The target is a glutaredoxin domain-containing protein, and the binder is an antibody Fv, with residues numbered straight along each chain as shown.

Target: MVEIIMFTGDTCGKCKGAKFNLGNLPPEAKEKLNLIERNVDQDPMAKRILTEKMGLNTLPTFVIDGNYDKPLIGFEENMGKIMEVLGL

Starting design, heavy then light chain: VH: QVHLVQSGSELKKPGASVKVSCKASGYTFTSSPIKWVRQAPGQGLEWMGWISRYSGKPAYAQGFTGRFVFSLDTSVDTAFLEISSLKTEDTGIYYCATDLKEYDSSGFYQSIPLAVWGRGTLVTVSS VL: QSVLTQPPSASGTPGQSVNISCSGSSSSIFLKEVYWYQQLPGTAPKLLIYRDNKRPSGVPDRFSGSKSDTSASLAISGLRSEDEADYYCATYDGSLSGLLFGGGTKLTVL

Predicted structure:
């Protein structure tokens, strides 16, 4: 199992592209993925984590297996890494 | 509706083997892995690992990489847990469980871990 | 080795409220999604709360989840005798590649 937390926002166009691609993963990759969305505009705790803990304001941002010290900023920039951890 | 039906209780002696079944049915039987959780008598829940319903490839938590074998028979939608060389400390209830998916309006989903459980299979190992 | 700490027991009287806490050891619980499971005597666990504070269909709103910087909490209001059960918190743990469960809390309704 791999946990991926995706930080999103209500007006984030790149988040829609990320959701589309993650929603279309092969079934075997999806079954090992625990995908969590944290929308910073709907969840004040998610906003605090992104801006205060991680020091970021960029969406989408990804955290793999709880590694908040090494966030992946941007989906297109990190699509290869995300696919690699899912065995693609 | 997703249902997990587990086999009945087992009484075994040390050194024997046991095979517990978990039959899946319903809308998500092909889309979510079968996961295994142990509960020793009077103890809490302990993660054991999971088996892919697509490849049949198991993954085991540390401590379950030896005598414990997950398998799958897709022709009858049934997952199995086999325990070999049984020890008295293997006594406990063995649960199978699976996730559900929570979809949004765009078709994107998030997992709901261990949302569906079998009733458990009691395995008693006693000399 | 990660650990989720729960009190081993809790009690309340019918109609009152109770809180069951869950705290982590090496990672802030604040950064993790928290799940709660109810286990009635002699039955399988049942999902009660997911993603900190969400209730699956069929779980009454007198069950609620919350999370602070240091702990997660399951609150049960309007206690009923049928709430007498074991309650487990859980989080994803990368070292297990799966769920880490708390030790459980036995709730007695007096």
């Amino acid at each position: 199992m791999v946990e991926i937390i995706m930080f999103t926002g209500d007006t984030c166009g790149k988040c829609k592209g990320a959701k589309f691609n993650l929603g279309n993963l092969p079934p075997e990759a999806k079954e090992k993925l625990n995908l969590i969305e944290r929308n910073v505009d709907q969840d004040p705790m998610a906003k605090r984590i992104l801006t205060e803990k991680m020091g970021l304001n960029t969406l989408p941002t990804f955290v793999i297996d709880g590694n908040y010290d090494k966030p992946l900023i941007g989906f297109e920039e990190n699509m290869g890494k995300i696919m690699e951890v899912l065995g693609l | 509706q997703v249902h997990l039906v587990q086999s009945g209780s087992e009484l075994k002696k040390p050194g024997a083997s046991v095979k517990v079944s978990c039959k899946a049915s319903g809308y998500t039987f092909t889309s979510s892995p079968i996961k295994w959780v142990r509960q020793a008598p009077g103890q809490g829940l302990e993660w054991m690992g999971w088996i892919s319903r697509y490849s049949g490839k198991p993954a085991y938590a540390q401590g379950f990489t030896g005598r414990f074998v997950f398998s799958l028979d897709t022709s009858v939608d049934t997952a199995f847990l086999e325990i070999s060389s049984l020890k008295t400390e293997d006594t406990g209830i063995y649960y199978c469980a699976t996730d559900l998916k929570e979809y949004d309006s765009s078709g994107f989903y998030q997992s709901i871990p261990l949302a569906v459980w079998g009733r458990g299979t009691l395995v008693t190992v006693s000399s | 080795q990660s650990v989720l700490t729960q009190p081993p027991s809790a009690s309340g009287t019918p109609g009152q409220s109770v809180n069951i806490s869950c705290s982590g050891s090496s990672s802030s619980i604040f950064l993790k999604e928290v799940y709660w499971y109810q286990q009635l005597p002699g039955t399988a666990p049942k999902l009660l709360i997911y993603r900190d504070n969400k209730r699956p269909s069929g779980v009454p709103d007198r069950f609620s989840g919350s999370k602070s910087d240091t702990s997660a909490s399951l609150a049960i209001s309007g206690l009923r005798s049928e709430d007498e059960a074991d309650y487990y918190c859980a989080t994803y743990d990368g070292s297990l590649s799966g769920l880490l469960f708390g030790g459980g809390t036995k709730l007695t309704v007096l």

Everything below, structures and outcomes alike, was computed from models rather than measured, so read each effect on binding as a prediction; whether any of these designs really binds is unknown.

The first mutant carried one substitution, light Ser97 to Trp, in CDR-L3. It is predicted to leave binding essentially unchanged, so the starting design remained the current lead. Ser97 had only grazed the target's Met1, and Trp97 made no lasting contact at all. Elsewhere, heavy Lys35 came away from Met1, heavy Ser111 lost its hydrogen bond to the backbone of Leu33, and light Glu33 lost its salt bridge with the target's Arg38. A large aromatic ring probably gains little here because there is so little target surface within its reach.

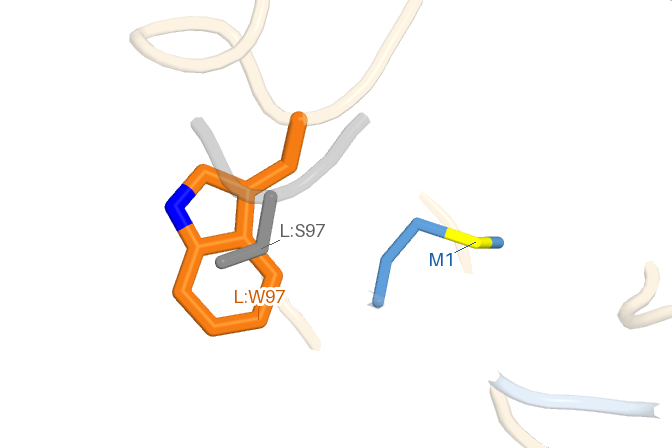
Light Ser97 (gray) and the Trp that replaced it (orange), with the target's Met1 in blue. Here and below, any dashes link polar atoms that lie close in one sampled model; only those that persist from model to model count as bonds in the text.

Next came a double mutant: heavy Gln110 to Glu in CDR-H3 and light Leu31 to Ile in CDR-L1. It scores below the current lead, and neither change was kept. Gln110 had hydrogen-bonded through its side chain to the backbone of the target's Glu37 and rested against that residue. Glu110 kept both contacts but set a second negative charge close to Glu37, and that repulsion may have cost something. On the light chain, Leu31 had sat against Ile49, Lys53 and Tyr68, with its own backbone hydrogen-bonded to Tyr68; Ile31 kept everything except the Lys53 contact. With both made together, the drop can't be assigned to either one.

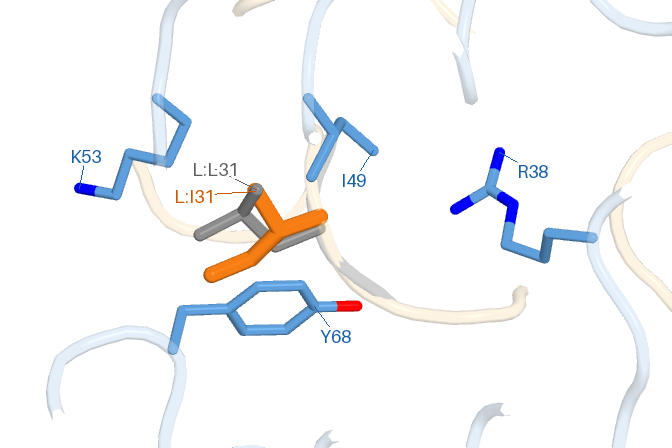
Light Leu31 and its Ile replacement, with the target's Arg38, Ile49, Lys53 and Tyr68.

Heavy Phe108 to Arg, in CDR-H3, was the next substitution. This one is predicted to diminish binding severely, and it was dropped. Phe108 had been buried against the target's Met6, Lys19, Leu35 and Glu37. Arg108 formed a salt bridge with Glu37 but gave up the rest of that contact. Its neighbors suffered too: the side-chain hydrogen bonds from heavy Gln110 to the Glu37 backbone, from heavy Ser111 to the Leu33 backbone and from light Tyr92 to the Met1 backbone all disappeared, while heavy Lys101 gained bonds to the backbones of Lys30 and Leu33. The likely reason is that one salt bridge does not repay the loss of a large nonpolar ring from a partly greasy site.

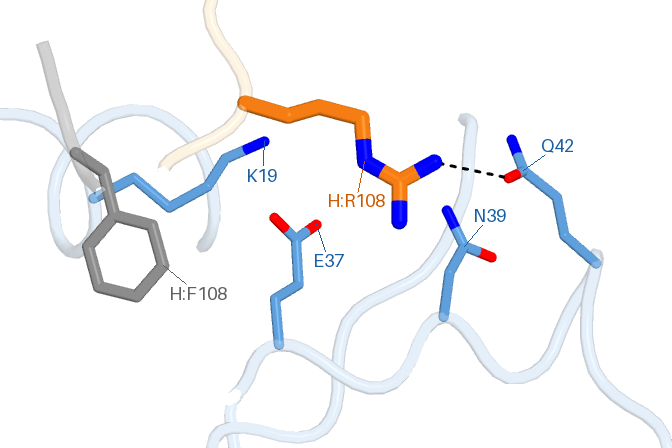
Heavy Phe108 to Arg, the old binder laid onto the new pose, with the target's Lys19, Glu37, Asn39 and Gln42.

In CDR-L2, light Arg51 was changed to Ser. The mutant scores level with the current lead, which stayed as it was. Arg51 had lain along the target's Ile36, and Ser51 was too short to hold any steady contact. Heavy Gln110 also stopped resting on Glu37, and light Lys67 on Met45. Since losing all of this made no visible difference, the Arg51 contact was probably contributing little in the model.

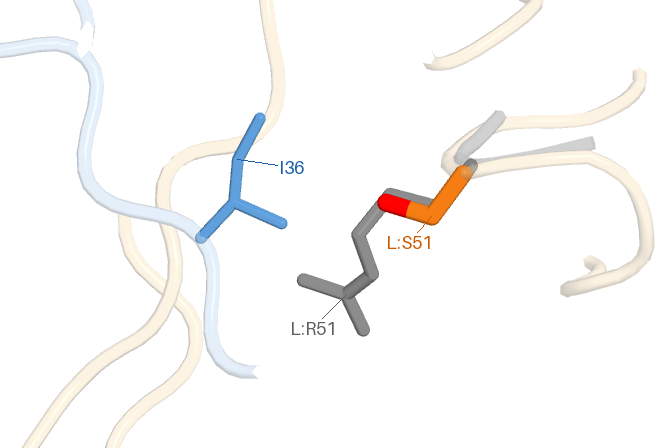
Light Arg51 and its Ser replacement beside the target's Ile36.

Back in CDR-H3, the substitution was heavy Ser111 to Thr. It is predicted to boost binding, by a plain margin, and Thr111 was carried forward in a new lead. Ser111 had made one side-chain hydrogen bond, to the backbone of the target's Leu33. Thr111 bonded to the backbones of both Leu33 and Leu35, touched Asn34, and added a backbone-to-backbone hydrogen bond with Leu35. Heavy Lys35 lost its contact with Met1 along the way. Thr keeps the hydroxyl of Ser and adds a methyl group, which plausibly suits a strand offering both backbone polar groups and side chains to touch.

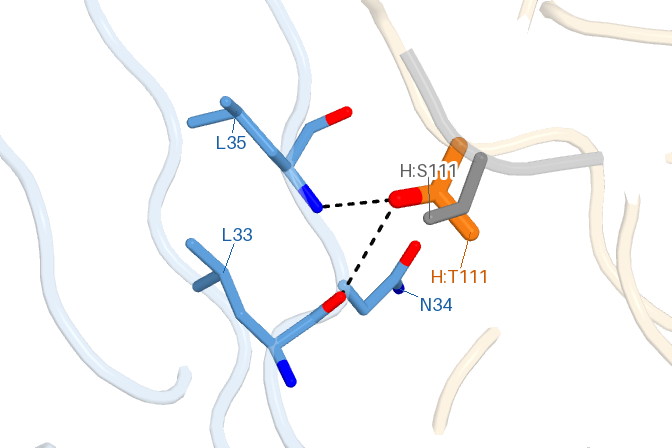
Heavy Ser111 and its Thr replacement against the target's Leu33, Asn34 and Leu35.

Light position 97 came up again, this time as Ser97 to Gly. No real change is predicted, and the current lead kept its Ser. Gly97 skimmed Met1 just as Ser97 had, and heavy Lys35 regained its contact with Met1. Trp and Gly are about as different in size as side chains get, yet both came out level, which suggests that this position sits too far out to matter much.

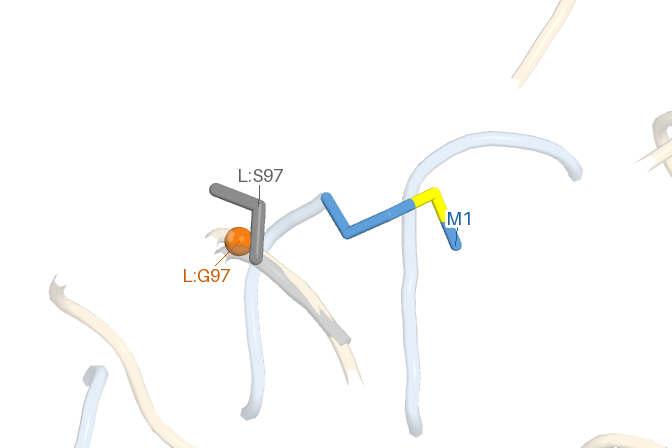
Light Ser97 and its Gly replacement near the target's Met1.

The next mutant had heavy Tyr109 changed to Phe, again in CDR-H3. It scores clearly above the current lead, so Phe109 joined Thr111 in the design. Tyr109 had covered the target's Gly23, Lys30 and Leu35. Phe109 stayed on Lys30 and Leu35 but let go of Gly23, while neighboring heavy Phe108 picked up Leu22. The only chemical difference is the missing hydroxyl, and Tyr109 had shown no hydrogen bond to the target, so the gain may come from no longer burying a polar group that had no partner there.

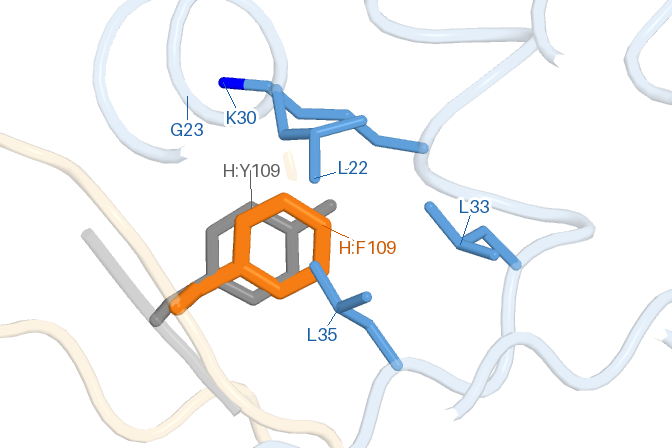
Heavy Tyr109 and its Phe replacement, with the target's Leu22, Gly23, Lys30, Leu33 and Leu35.

Two heavy-chain changes were then combined: Ser52 to Arg in CDR-H2 and Lys101 to Tyr in CDR-H3. The pair is predicted to destabilize the complex badly, and both were discarded. Ser52 had hydrogen-bonded to the target's Glu31; Arg52 merely lay against it, with no salt bridge despite the opposite charges. Lys101 had rested on Lys30, whereas Tyr101 hydrogen-bonded to that residue's backbone. There were gains as well, with heavy Tyr54 bonding to Glu31 through its backbone and heavy Tyr103 bonding to Lys30, though light Asp52 ended up near the like-charged Asp43 of the target. These contacts don't account for so large a loss, and the two changes were not separated.

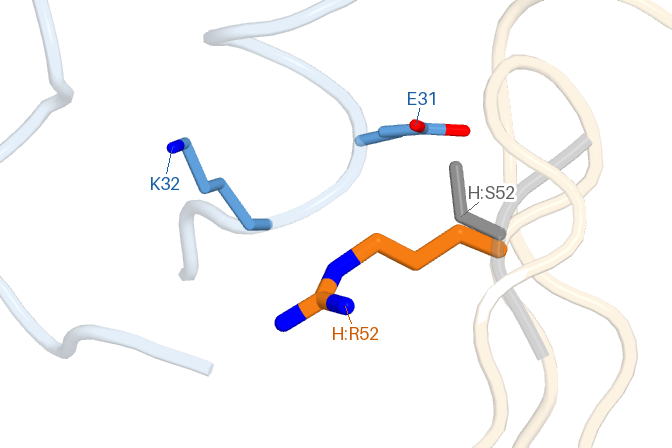
Heavy Ser52 and its Arg replacement, with the target's Glu31 and Lys32.

Heavy Phe29 to Arg, in CDR-H1, followed. Predicted binding hardly moved, and Phe29 was retained in the current lead. Neither the Phe nor the Arg had a steady contact with the target, and nothing else at the interface shifted. Swapping a greasy ring for a positive charge is a drastic change, so the flat result most likely reflects a position outside the working contact area.

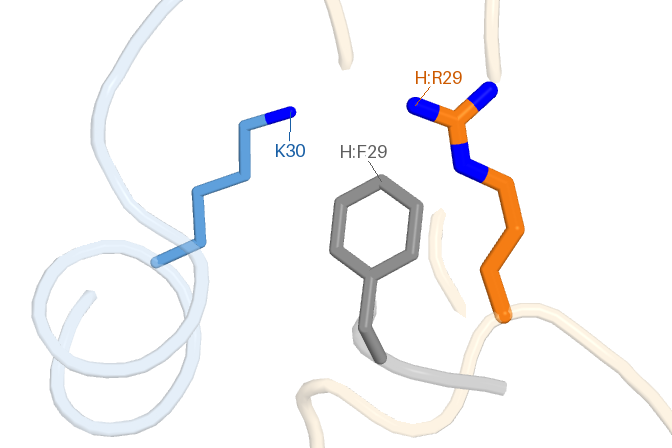
Heavy Phe29 to Arg, the old binder laid onto the new pose, with the target's Lys30.

Heavy Ser52 was altered once more, now to Asp, together with heavy Gly107 to Asp in CDR-H3. This mutant is predicted to bind less well than the current lead, and neither substitution went forward. Asp52 lost the hydrogen bond to Glu31 and left two negative charges near each other. Position 107 only brushed the target's Gly23, before and after. Both replacements tried at 52 gave up that hydrogen bond, and its loss may be part of the problem, although each arrived with a second change.

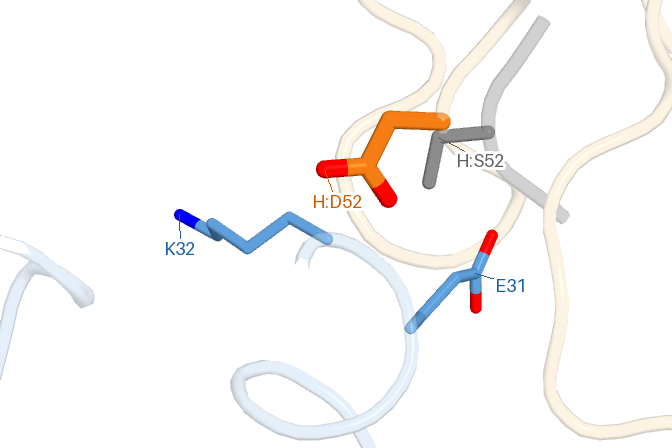
Heavy Ser52 and its Asp replacement, with the target's Glu31 and Lys32.

Two CDR-L1 substitutions were made together on the light chain, Leu31 to Ala and Tyr35 to Gln. The result scores below the current lead, which was left alone. Ala31 still reached Lys53 and Tyr68 and kept its backbone hydrogen bond to Tyr68, but it no longer touched Ile49. Tyr35 had made slight contact with Ile36, and Gln35 made none. Among the knock-on effects, heavy Lys101 bonded to the Lys30 backbone, heavy Phe109 reached Leu33 and light Tyr92 hydrogen-bonded to Asp65, while light Glu33 stopped resting on Arg38 and light Lys67 on Met45. The smaller, less greasy Ala is a reasonable suspect, but the pair leaves that open.

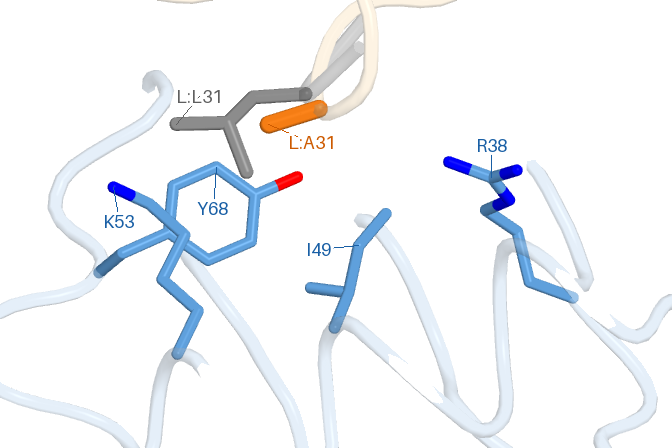
Light Leu31 and its Ala replacement, with the target's Arg38, Ile49, Lys53 and Tyr68.

Light Leu31 to Val was then tried by itself. It is predicted to be on par with the current lead, so Leu31 stayed. Val31 kept Ile49, Tyr68 and the backbone hydrogen bond, losing only Lys53. Light Tyr92 gained a hydrogen bond to Asp65, and light Lys67 left Met45. Val is still branched and nonpolar, which is probably enough to fill the space against Ile49. The Lys53 contact, also missing with Ile31, looks dispensable.

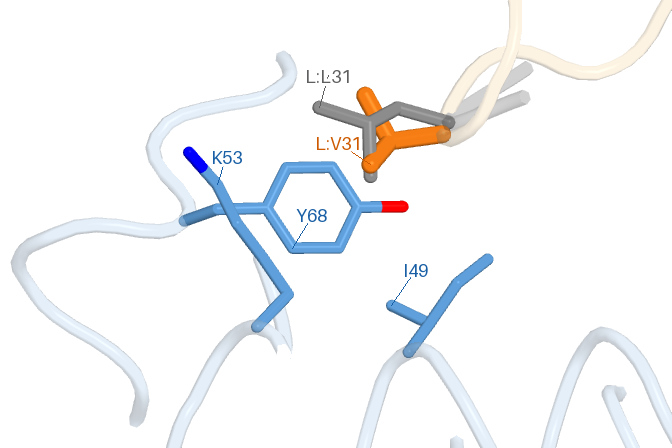
Light Leu31 and its Val replacement, with the target's Ile49, Lys53 and Tyr68.

At heavy position 109, Phe was replaced by His. The mutant is predicted to diminish binding, and Phe109 held its place. His109 hydrogen-bonded to the backbone of the target's Leu22 and still covered Lys30, but it lost Leu35. Heavy Lys101 swapped its packing on Lys30 for hydrogen bonds to the backbones of Lys30 and Leu33. So there were more hydrogen bonds and a poorer prediction, which fits the idea that this spot rewards a nonpolar ring over a polar one.

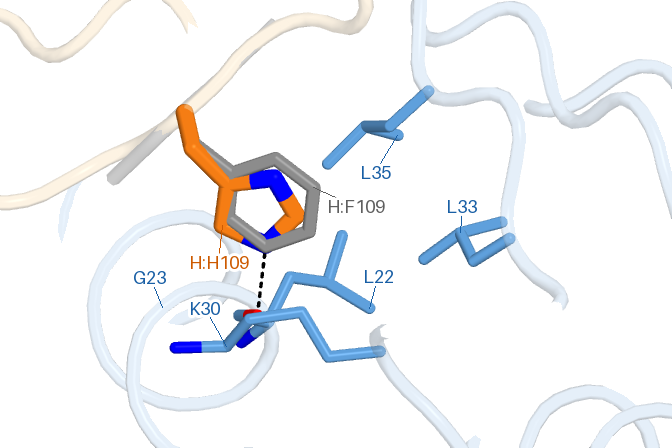
Heavy Phe109 and its His replacement, with the target's Leu22, Gly23, Lys30, Leu33 and Leu35.

Light Leu31 to Ser was the next single substitution. The prediction fell far below the current lead, and Leu31 was kept. The modelling could not settle on a trustworthy arrangement of this complex, so there are no new contacts to compare. What went missing was the nonpolar side chain that had sat against Ile49, Lys53 and Tyr68. Ser is small and polar, and it probably cannot replace that greasy contact.

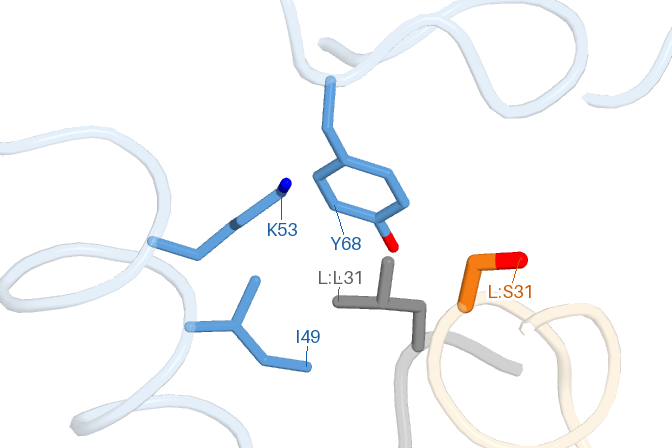
Light Leu31 to Ser, the variant laid onto the earlier design's pose, with the target's Ile49, Lys53 and Tyr68.

The following double mutant paired heavy Ser55 to Thr in CDR-H2 with light Glu33 to Val in CDR-L1. It is predicted to stabilize the complex by a plain margin, and both substitutions entered the lead. Ser55 had just reached Glu28, and Thr55 had no steady contact. Glu33 had touched Ile36 and Arg38 and formed a salt bridge with Arg38; Val33 gave up the Arg38 contacts and kept only Ile36. A nonpolar side chain beside Ile36 is a sensible match, and may be worth more here than an exposed salt bridge, but the two changes were never tested apart.

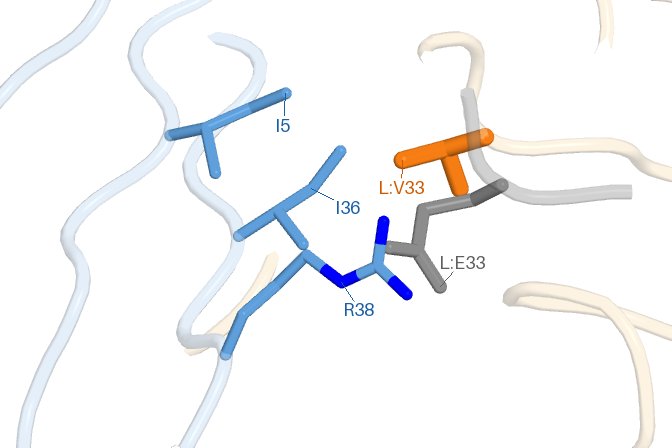
Light Glu33 and its Val replacement, with the target's Ile5, Ile36 and Arg38.

Heavy Trp50 to Asp, in CDR-H2, came next. It scores about even with the current lead, and Trp50 remained. Trp50 had covered the target's Met1, whereas Asp50 scarcely met it, and heavy Lys35 lost Met1 as well. Giving up that much contact at no predicted cost suggests that Met1, at the very start of the target chain, is a weak anchor.

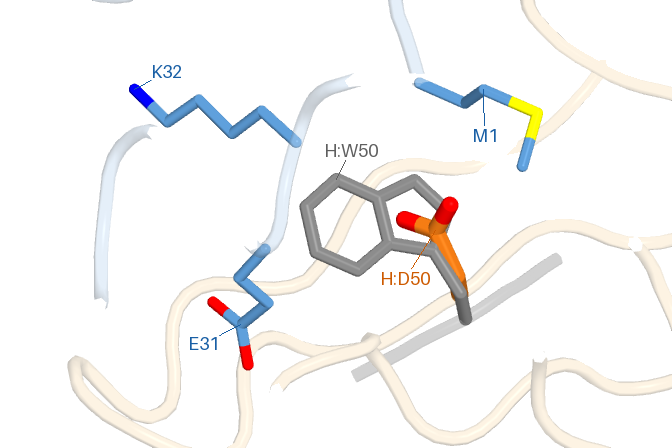
Heavy Trp50 and its Asp replacement, with the target's Met1, Glu31 and Lys32.

Then two neighbors in CDR-H3 changed together: heavy Phe109 to Tyr and heavy Gln110 to Ser. The mutant is predicted to bind worse, and the lead was unchanged. Tyr109 stayed on Lys30 and Leu35 but lost Gly23. Ser110 kept a side-chain hydrogen bond to the Glu37 backbone but was too short to rest on Glu37 itself. Heavy Asp104 gained a salt bridge with Lys19 while coming close to the like-charged Glu37. Restoring the Tyr hydroxyl probably hurt, given the earlier gain from removing it, though the share due to Ser110 is unknown.

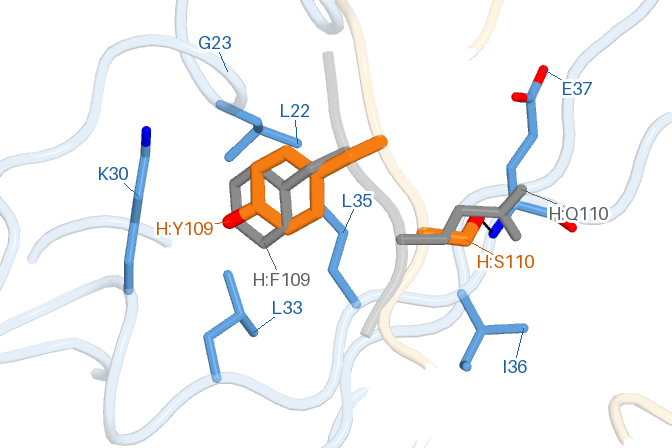
Heavy Phe109 to Tyr and Gln110 to Ser, with the target's Leu22, Gly23, Lys30, Leu33, Leu35, Ile36 and Glu37.

The best design overall is therefore the lead carrying heavy Ser55 to Thr, Tyr109 to Phe and Ser111 to Thr, plus light Glu33 to Val. It is predicted to bind far better than the starting design, with a confidently modelled interface.

Final design, heavy then light chain: VH: QVHLVQSGSELKKPGASVKVSCKASGYTFTSSPIKWVRQAPGQGLEWMGWISRYTGKPAYAQGFTGRFVFSLDTSVDTAFLEISSLKTEDTGIYYCATDLKEYDSSGFFQTIPLAVWGRGTLVTVSS VL: QSVLTQPPSASGTPGQSVNISCSGSSSSIFLKVVYWYQQLPGTAPKLLIYRDNKRPSGVPDRFSGSKSDTSASLAISGLRSEDEADYYCATYDGSLSGLLFGGGTKLTVL

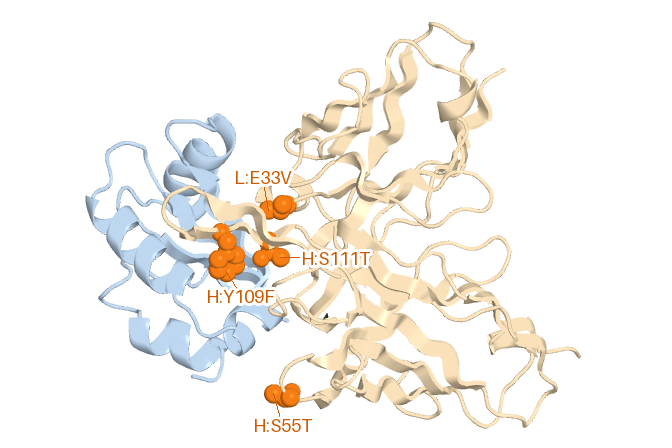
The whole final complex, target pale blue and binder pale orange, with the side chains that differ from the start as orange spheres.

As for what this target wants from a binder, the predictions favor a CDR-H3 that lays nonpolar rings and well-placed polar groups along the target strand from Leu33 to Glu37. Heavy 108 should stay a large nonpolar ring such as Phe, reaching Met6, Leu22 and Leu35; Arg there was very costly, even with a salt bridge to Glu37. Heavy 109 favors Phe, since His did worse and Tyr trailed it. Heavy 111 favors Thr, which can both hydrogen-bond to the strand's backbone and touch its side chains. Gln is the safe choice at heavy 110, though Glu and Ser were only tried alongside other changes.

On the light chain, position 31 needs a nonpolar side chain with some bulk against Ile49. Leu and Val came out even, Ser was far worse, and Ala and Ile remain unclear because each had a partner. Val at light 33, beside Ile36, belongs to a winning pair, so its own share is unproven. Ser at heavy 52, hydrogen-bonded to Glu31, is worth keeping, with the same caution about paired changes.

Light 51, light 97, heavy 29 and heavy 50 tolerated what was tried, so they are better places to adjust other properties than to look for affinity. The main things to avoid are trading buried nonpolar contact for a lone charge or hydrogen bond, and adding negative charge next to Glu31 or Glu37.